# Reshaping a nanobody against a BlaI/MecI/CopY family regulator

The starting design was a 119-residue nanobody, modelled against a BlaI/MecI/CopY family transcriptional regulator from Bacteroidota. None of the binders here was made or tested, so every structure and outcome is a prediction.

Target sequence: MEALTKAEEQVMQALWSIGQGFVKDVLNALQPPKRGESAPAYTTISTILRILEQKGFVGHEAFGRSHRYFPKVDREDYSARSVRRVVKDYFGGSPKGLLSHFIEKEDLSMDDLDALLKVIRERQQKR

Starting nanobody: QVQLVESGGGLVQPGGSLRLSCAASGSTFVFASMGWYRQAPGEQRESVASMSSSGKTYYADSVKGRFTISRDNAKNTVALQMNSLKPEDTAVYYCHAFYYGEDYAPNYWGQGTQVTVSS

Computed backbone of the complex, before any changes:
């Protein structure tokens, strides 16, 4: 499977945030470049959007020679599958290992853990 | 082997309705996206409507309020209810499905069904 490149994922994130847009709209919705980096060119974003469409992640509506792009895949669904891949590849298939990593880094608060426990209890109560 | 089979195309008068249906066979997976594209003569294929696995929809501006997409994930079917049809809706309509898995991400296309809106 071809994973999305970092640049492709950044474009998907921009498109998910605006819902749909022309190349210019996507370009304007990108996160600001990091220190020492320049903003990507219009033609770079146009090429990435065409690649994403070939891969099946976006579609377009034609307006003359211009294309307005939209995402075909949910951000949540993409993120869930990406997390499962990370768990599989780097944590031996154990989501506990991933959570332990965040706990060890103090990246989860007690409020975060409480919220997770409530979600788990609610799922167990739904037959 | 996944196959998409469309049905429901035909000839209809302006203002009429048609319902397109597409069934995917050969897969038990829920597709990340199912939907419809169309292509009129001399034009590029364009998205008409799509629905994600969670039920989020996209509609082209030209069909909003007239077309309704629906999905049955258990049966791997997608349908397009087309109301208030206009001559500009005349095209070949293609079913499309995209599977995004951990290891592969194939695209599937139907063979197309003709929709003609003419008085």
């Amino acid at each position: 499977m071809e994973a999305l490149t970092k640049a492709e994922e950044q474009v998907m994130q921009a498109l998910w945030s605006i819902g749909q847009g022309f190349v210019k709209d996507v370009l304007n919705a990108l996160q600001p470049p990091k220190r020492g980096e320049s903003a990507p060119a219009y033609t770079t974003i146009s090429t990435i959007l065409r690649i994403l469409e070939q891969k099946g992640f976006v579609g377009h509506e034609a307006f003359g020679r211009s294309h307005r792009y939209f995402p075909k895949v949910d951000r949540e669904d993409y993120s869930a599958r990406s997390v499962r891949r990370v768990v599989k590849d780097y944590f031996g298939g154990s989501p506990k290992g991933l959570l332990s990593h965040f706990i060890e880094k103090e990246d989860l608060s007690m409020d975060d853990l409480d919220a997770l426990l409530k979600v788990i209890r609610e799922r167990q109560q739904k037959r | 082997q996944v196959q998409l089979v469309e049905s429901g195309g035909g000839l209809v008068q302006p203002g009429g309705s048609l319902r397109l249906s597409c069934a995917a066979s050969g897969s038990t997976f829920v597709f990340a996206s199912m939907g419809w594209y169309r292509q009129a003569p001399g034009e590029q294929r364009e998205s008409v409507a799509s629905m994600s696995s969670s039920g989020k929809t996209y509609y082209a501006d030209s069909v909003k309020g007239r077309f309704t997409i629906s999905r049955d994930n258990a049966k791997n079917t997608v349908a397009l209810q087309m109301n208030s049809l206009k001559p500009e809706d005349t095209a070949v309509y293609y079913c499309h499905a995209f599977y995004y898995g951990e290891d592969y991400a194939p695209n599937y296309w139907g063979q197309g069904t003709q929709v003609t809106v003419s008085s």

Residues are numbered sequentially along each chain, without an antibody numbering scheme. The nanobody's framework and CDR2 lay along the target's strand residues Glu61, Arg68 and Phe70, while CDR1 and CDR2 met the target loop from Lys72 to Asp74. CDR3 stretched from the target's Lys55 and Phe57 to a helix bearing Tyr78, Arg81 and Lys88.

Each trial made one or two substitutions in the nanobody and was compared with the working design, the best one up to that point.

## Around the target's Lys72 and Phe57

Trial 1 combined Ser33Thr in CDR1 with Lys56Tyr in CDR2, and the calculation strongly disfavored the pair. The binder's Ser33 had rested against the target's Lys72, while its Lys56 only grazed the target's Asp74. The variant could not be placed reliably, so neither its contacts nor the share of blame could be read.

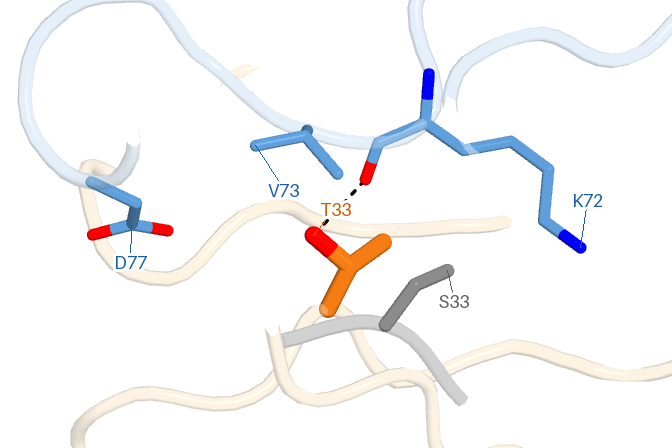
Ser33Thr beside the target's Lys72, Val73 and Asp77, with the old side chain gray, the new one orange and target residues blue. Only one of the repeated predictions is pictured each time, with dashes for its possible hydrogen bonds; some don't hold up in repeat predictions, and the text doesn't count them.

Tyr58Ser and Phe98Gln, in trial 2, were predicted to destabilize the complex severely. Tyr58 in CDR2 had hydrogen-bonded to the target's Glu61 and leaned on its Phe70. Phe98 in CDR3 had covered the target's Lys55, Gly56, Phe57 and Val73. No dependable pose emerged, plausibly because smaller polar groups could not replace the surface of two aromatic rings.

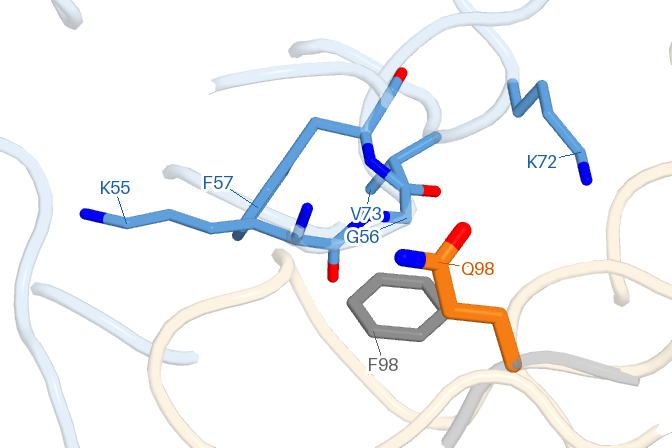
Phe98Gln, overlaid on the earlier pose, with the target's Lys55, Gly56, Phe57 and Val73.

Trial 3, Phe98Met with Asn107His, was expected to give a weaker binder. Methionine kept position 98 hydrophobic but exchanged a flat ring for a flexible chain, and histidine replaced an amide that had hydrogen-bonded to the backbone of the target's Lys55. The binding geometry was too uncertain to show what either did.

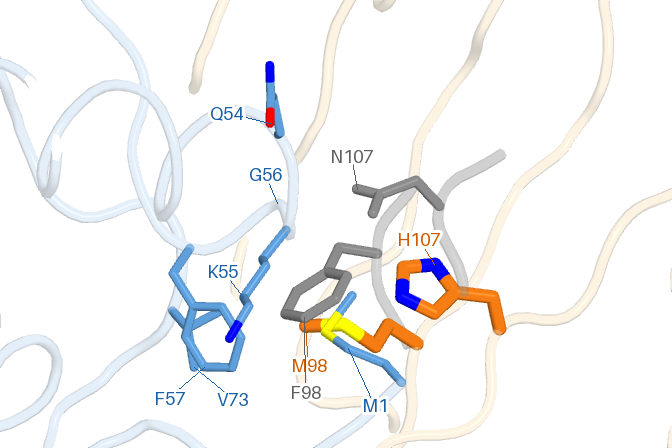
Phe98Met and Asn107His near the target's Gln54, Lys55, Phe57 and Val73.

## CDR3 along the basic helix

In trial 4, Glu102Asp left predicted binding essentially unchanged and was not kept. The glutamate had only brushed the target's Met1, Arg84, Arg85 and Lys88. Aspartate held the same charge loosely near those basic residues and Arg81, so there was apparently little to gain or lose.

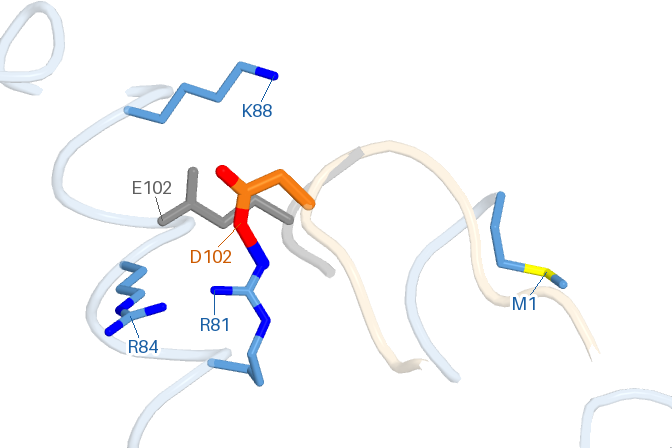
Glu102Asp with the target's Met1, Arg81, Arg84 and Lys88.

Trial 5 introduced Phe98Tyr and Tyr100Trp, which together were computed to be highly unfavorable. Phe98 had covered the patch around the target's Phe57, and Tyr100 had lain against the target's Met1, Phe57, Tyr78 and Arg81. Both replacements were larger aromatics. Crowding is a possible explanation, though there was no trustworthy pose in which to check it.

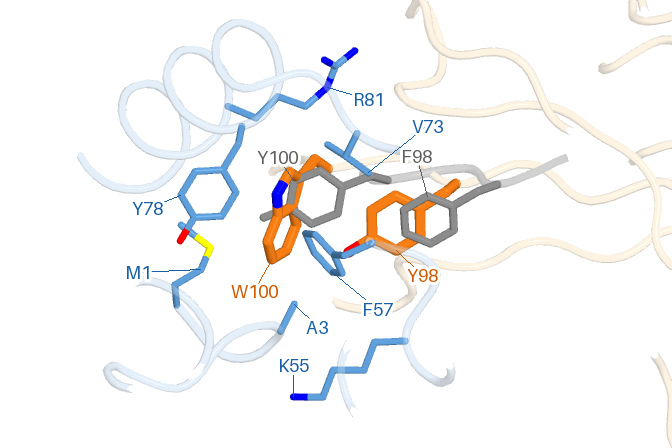
Phe98Tyr and Tyr100Trp among the target's Phe57, Val73, Tyr78 and Arg81.

## CDR1 and CDR2 at the Lys72–Asp74 loop

Ser33Trp, alone in trial 6, was strongly disfavored by the calculation. A small serine against the target's Lys72 became the bulkiest side chain available, and the model no longer settled on a clear binding mode. The likely reading is that this spot had no room for an indole.

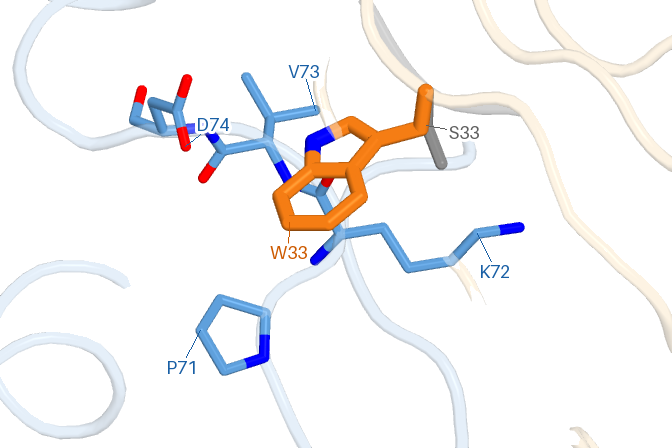
Ser33Trp, overlaid on the earlier pose, beside the target's Pro71, Lys72, Val73 and Asp74.

Trial 7 made the CDR2 substitution Ser52Thr, which was predicted to stabilize the complex. Threonine preserved serine's hydrogen bond to the target's Asp74 and also nestled against that residue, presumably helped by its extra methyl group. The binder's Ser50, Tyr58 and Asp61 gained contact with the target's Phe70, Pro71 and Phe63, respectively. Although Asp103 lost its salt bridge to the target's Lys88 and Asn107 lost its hydrogen bond, this became the working design.

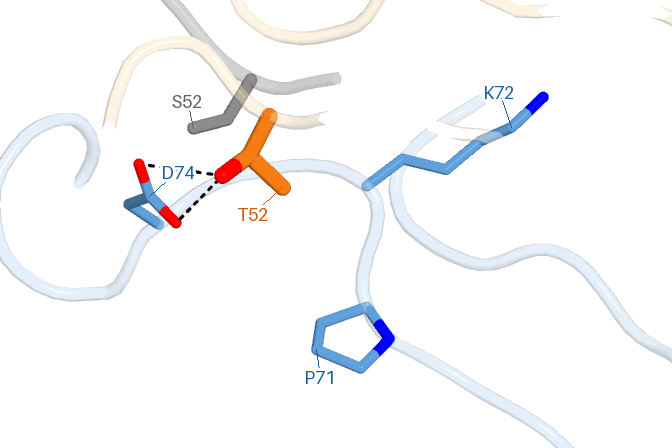
Ser52Thr next to the target's Pro71, Lys72 and Asp74.

With Ser33Val and Pro106Val, trial 8 was expected to bind far more weakly. Val33 reached the target's Val73 as well as Lys72, but Val106 in CDR3 gave up the proline's contact with the target's Met1. The binder's Ser53 also lost hydrogen bonds to the target's Asp74 and Asp77. A branched residue at 33 may have displaced CDR2, though the second substitution prevents a firm assignment.

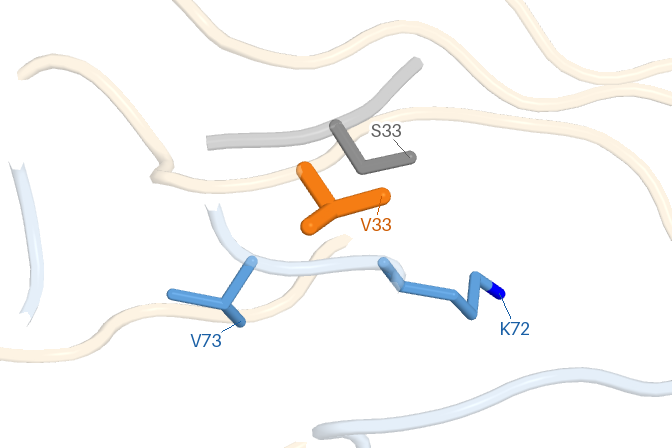
Ser33Val against the target's Lys72 and Val73.

## CDR3 between Phe57 and Arg81

Trial 9 paired Tyr100Lys with Pro106Asp and was computed to be very unfavorable. Tyr100 had by then been lying among the target's Met1, Phe57, Val73, Asp77, Tyr78 and Arg81, with Pro106 against Met1. No reliable arrangement was found for the variant. Lysine would bring a positive charge to a largely hydrophobic site beside an arginine, which may have contributed.

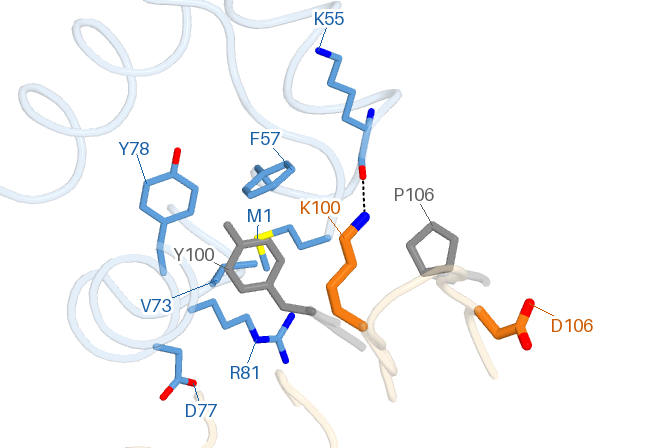
Tyr100Lys and Pro106Asp near the target's Met1, Phe57, Tyr78 and Arg81.

The calculation favored trial 10, Tyr100Phe with Ala105Tyr. Phe100 stayed against the target's Phe57, Val73, Tyr78 and Arg81, trading Met1 and Asp77 for Ala3. Where Ala105 had made no lasting contact, tyrosine met the target's Ala3 and hydrogen-bonded to its Arg81. The binder's Glu102 also gained a backbone hydrogen bond to that arginine and a salt bridge to the target's Arg84. The rings seemed to cover this surface more fully, and both were carried forward, their separate effects unknown.

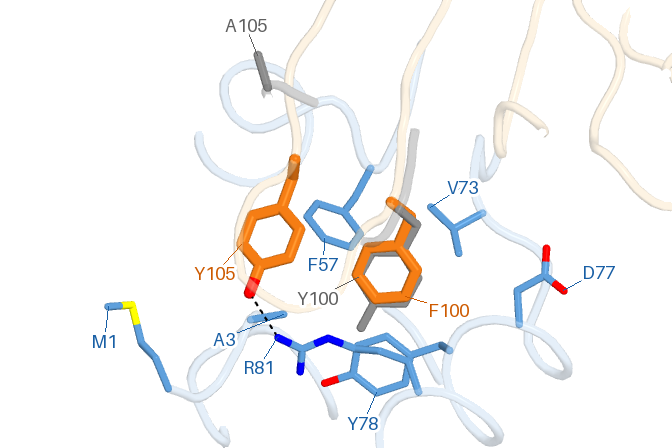
Tyr100Phe and Ala105Tyr with the target's Ala3, Phe57, Tyr78 and Arg81.

Phe98Ile, in trial 11, was predicted to destabilize the complex. Isoleucine still touched the target's Gly56 and Phe57 but no longer reached Lys55 or Val73, and the binder's Ala32 lost Val73 too. New contacts elsewhere did not compensate. Hydrophobicity alone was apparently insufficient without the breadth of the ring.

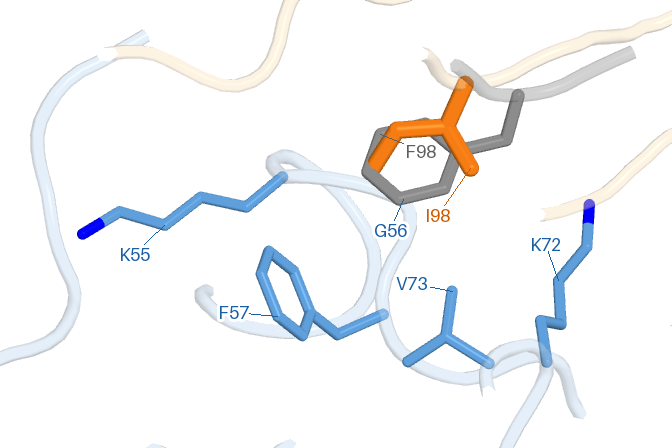
Phe98Ile beside the target's Lys55, Gly56, Phe57 and Val73.

Trial 12 brought back Glu102Asp, now with Pro106Glu, and the result was expected to be a stronger binder. Asp102 retained the backbone hydrogen bond to the target's Arg81 and the salt bridge to Arg84, and now lay snugly against Arg84. The binder's Tyr105 exchanged its hydrogen bond for contact with the target's Lys55 and Phe57. Neither residue at 106 held a steady contact, so any effect there was probably indirect. Glu102Asp had been neutral in an earlier background, and neither substitution can be credited alone. Both entered the working design.

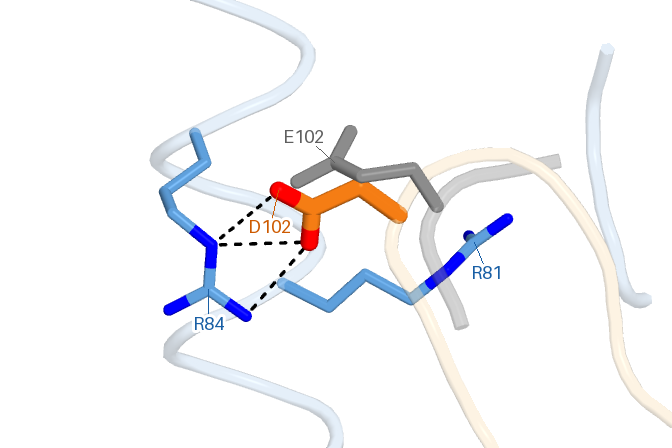
Glu102Asp alongside the target's Arg81 and Arg84.

## The target's Ala3, Lys55 and their neighbors

Ser53Thr and Tyr105Pro, in trial 13, were strongly disfavored by the calculation. Ser53 in CDR2 had hydrogen-bonded to the target's Asp74 and Asp77, whereas threonine bonded only to Asp77. Pro105 kept the target's Lys55 and Phe57 but lost Ala3, as did the binder's Phe100. Proline's short reach and constrained backbone may have altered CDR3, although the change in CDR2 could matter as much.

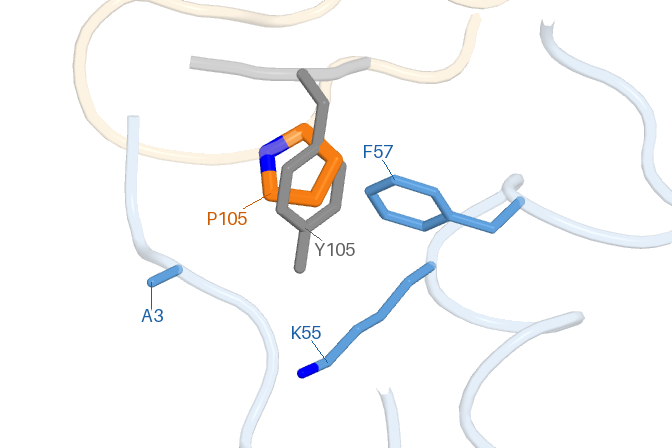
Tyr105Pro near the target's Ala3, Lys55 and Phe57.

Trial 14, Tyr59Ser with Phe100Gln, was predicted to be severely destabilizing. Tyr59 in CDR2 had merely skimmed the target's Glu61 and Arg68, and serine made no lasting contact. Gln100 kept the target's Tyr78 and Arg81 but lost Ala3, Phe57 and Val73. That loss of hydrophobic coverage looks the likelier cause.

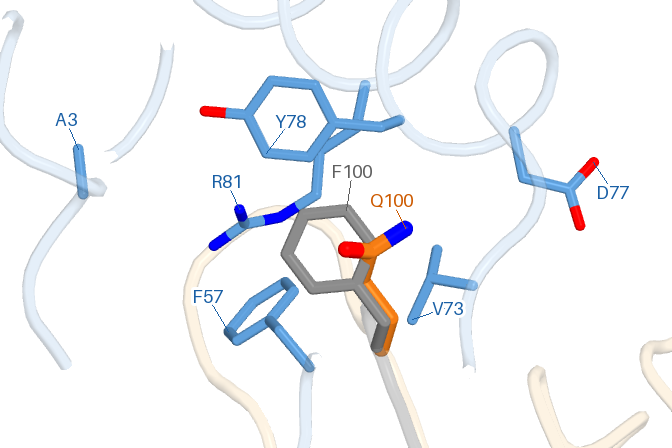
Phe100Gln among the target's Ala3, Phe57, Val73, Tyr78 and Arg81.

On its own in trial 15, Asn107His was computed to be unfavorable. In the working design, the asparagine was again hydrogen-bonded to the backbone of the target's Lys55. Histidine bonded instead to the backbone of the target's Gln54 and touched Gly56. These contacts do not clearly explain the decline, though the smaller amide may have fitted better.

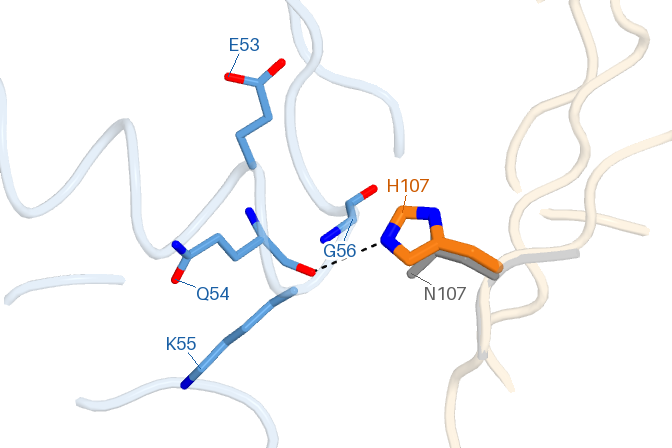
Asn107His beside the target's Gln54, Lys55 and Gly56.

## The hydrophobic surface beneath positions 98 and 100

Trial 16 combined Phe100Ala with Gly101Ser and was expected to yield a much weaker binder. Alanine gave up the ring's broad coverage and only grazed the target's Arg81. Gly101's backbone hydrogen bond to that arginine disappeared, along with the one from the binder's Asp102. Removing the ring and restricting a flexible glycine could each have loosened this stretch.

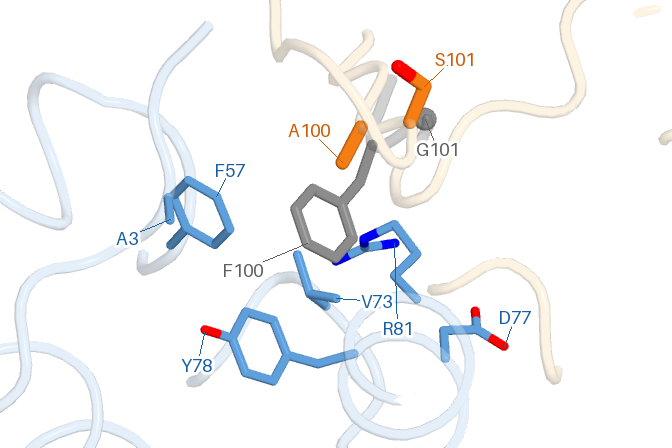
Phe100Ala and Gly101Ser near the target's Phe57, Val73, Tyr78 and Arg81.

The calculation disfavored Phe100Ile with Tyr104His in trial 17. Isoleucine held on to the target's Val73 and Arg81 but missed Ala3, Phe57 and Tyr78. Position 104 stayed peripheral, moving from slight contact with the target's Arg81 to slight contact with Met1 and Glu2. The decline was milder than in the glutamine and alanine trials, consistent with partial hydrophobic coverage, although each involved a different second substitution.

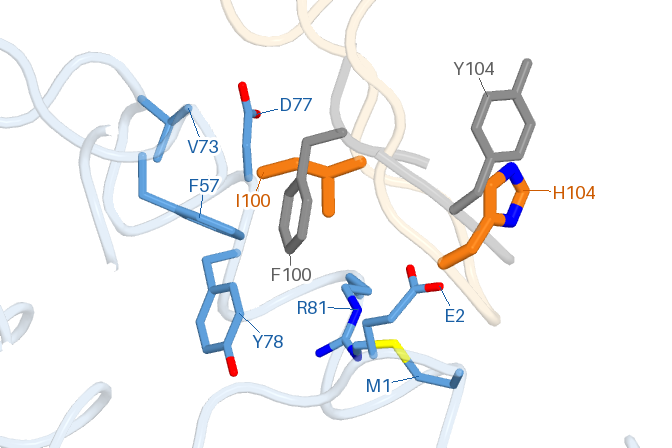
Phe100Ile and Tyr104His with the target's Met1, Glu2, Val73 and Arg81.

In trial 18, Phe98Thr was predicted to destabilize the complex. Threonine remained against the target's Gly56 and Val73 and added a hydrogen bond to the Gly56 backbone, but lost Phe57. New hydrogen bonds also formed from the binder's Ser33, Gln44 and Glu46. As with isoleucine, a smaller side chain seemed unable to span the patch, even with polar gains.

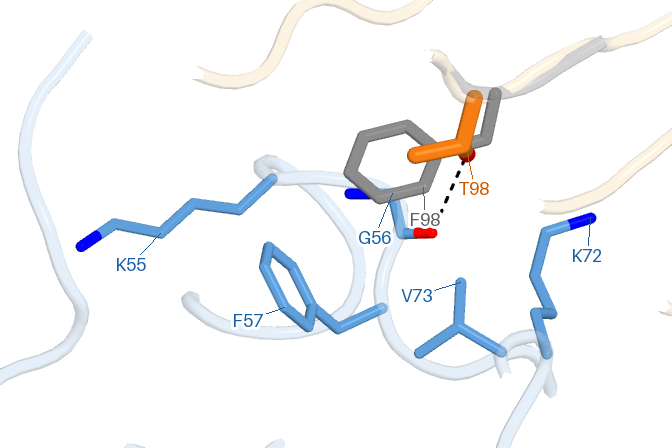
Phe98Thr next to the target's Gly56, Phe57 and Val73.

## What this target wants from a binder

The best design overall came from trial 12 and carried Ser52Thr, Tyr100Phe, Glu102Asp, Ala105Tyr and Pro106Glu. It had a confidently modelled interface and was predicted to bind far more strongly than the start.

Final nanobody: QVQLVESGGGLVQPGGSLRLSCAASGSTFVFASMGWYRQAPGEQRESVASMTSSGKTYYADSVKGRFTISRDNAKNTVALQMNSLKPEDTAVYYCHAFYFGDDYYENYWGQGTQVTVSS

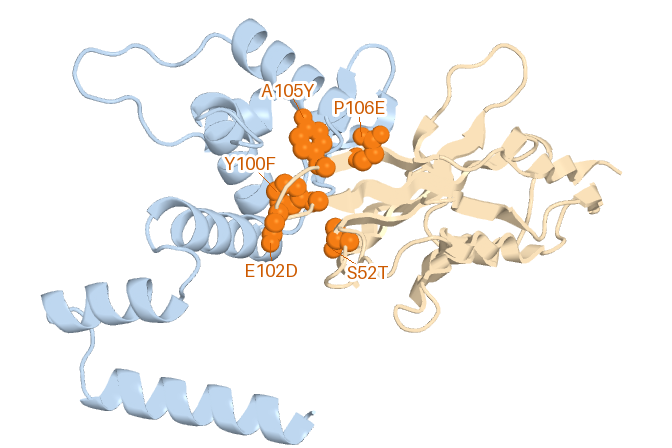
The final complex, with the target pale blue, the binder pale orange and side chains that differ from the start as orange spheres.

The predictions favor aromatic coverage of the surface around the target's Phe57 and Val73. Phenylalanine suited binder positions 98 and 100, and Tyr105 extended that coverage over the target's Ala3 and Lys55. Along the basic helix, they favor Gly101 and Asp102 offering their backbones to the target's Arg81, with Asp102 and Asp103 pairing with its Arg84, Arg85 and Lys88.

At the target's Asp74 and Asp77, the favored arrangement was a run of small hydroxyl-bearing residues: the binder's Thr52, Ser53 and Ser54. Ser33 suited the space beside the target's Lys72, and Asn107 suited the backbone of its Lys55. The binder's Tyr58 lay over the target's Phe70 and Pro71, though it was never varied alone.

The predictions argue against bulk at position 33, histidine at 107, and giving up the rings at 98 and 100 for aliphatic or polar side chains. Enlarging both rings together also fared poorly. Much of this evidence came from paired substitutions, so it is firmest for Thr52, Phe98, Asn107 and avoiding tryptophan at 33.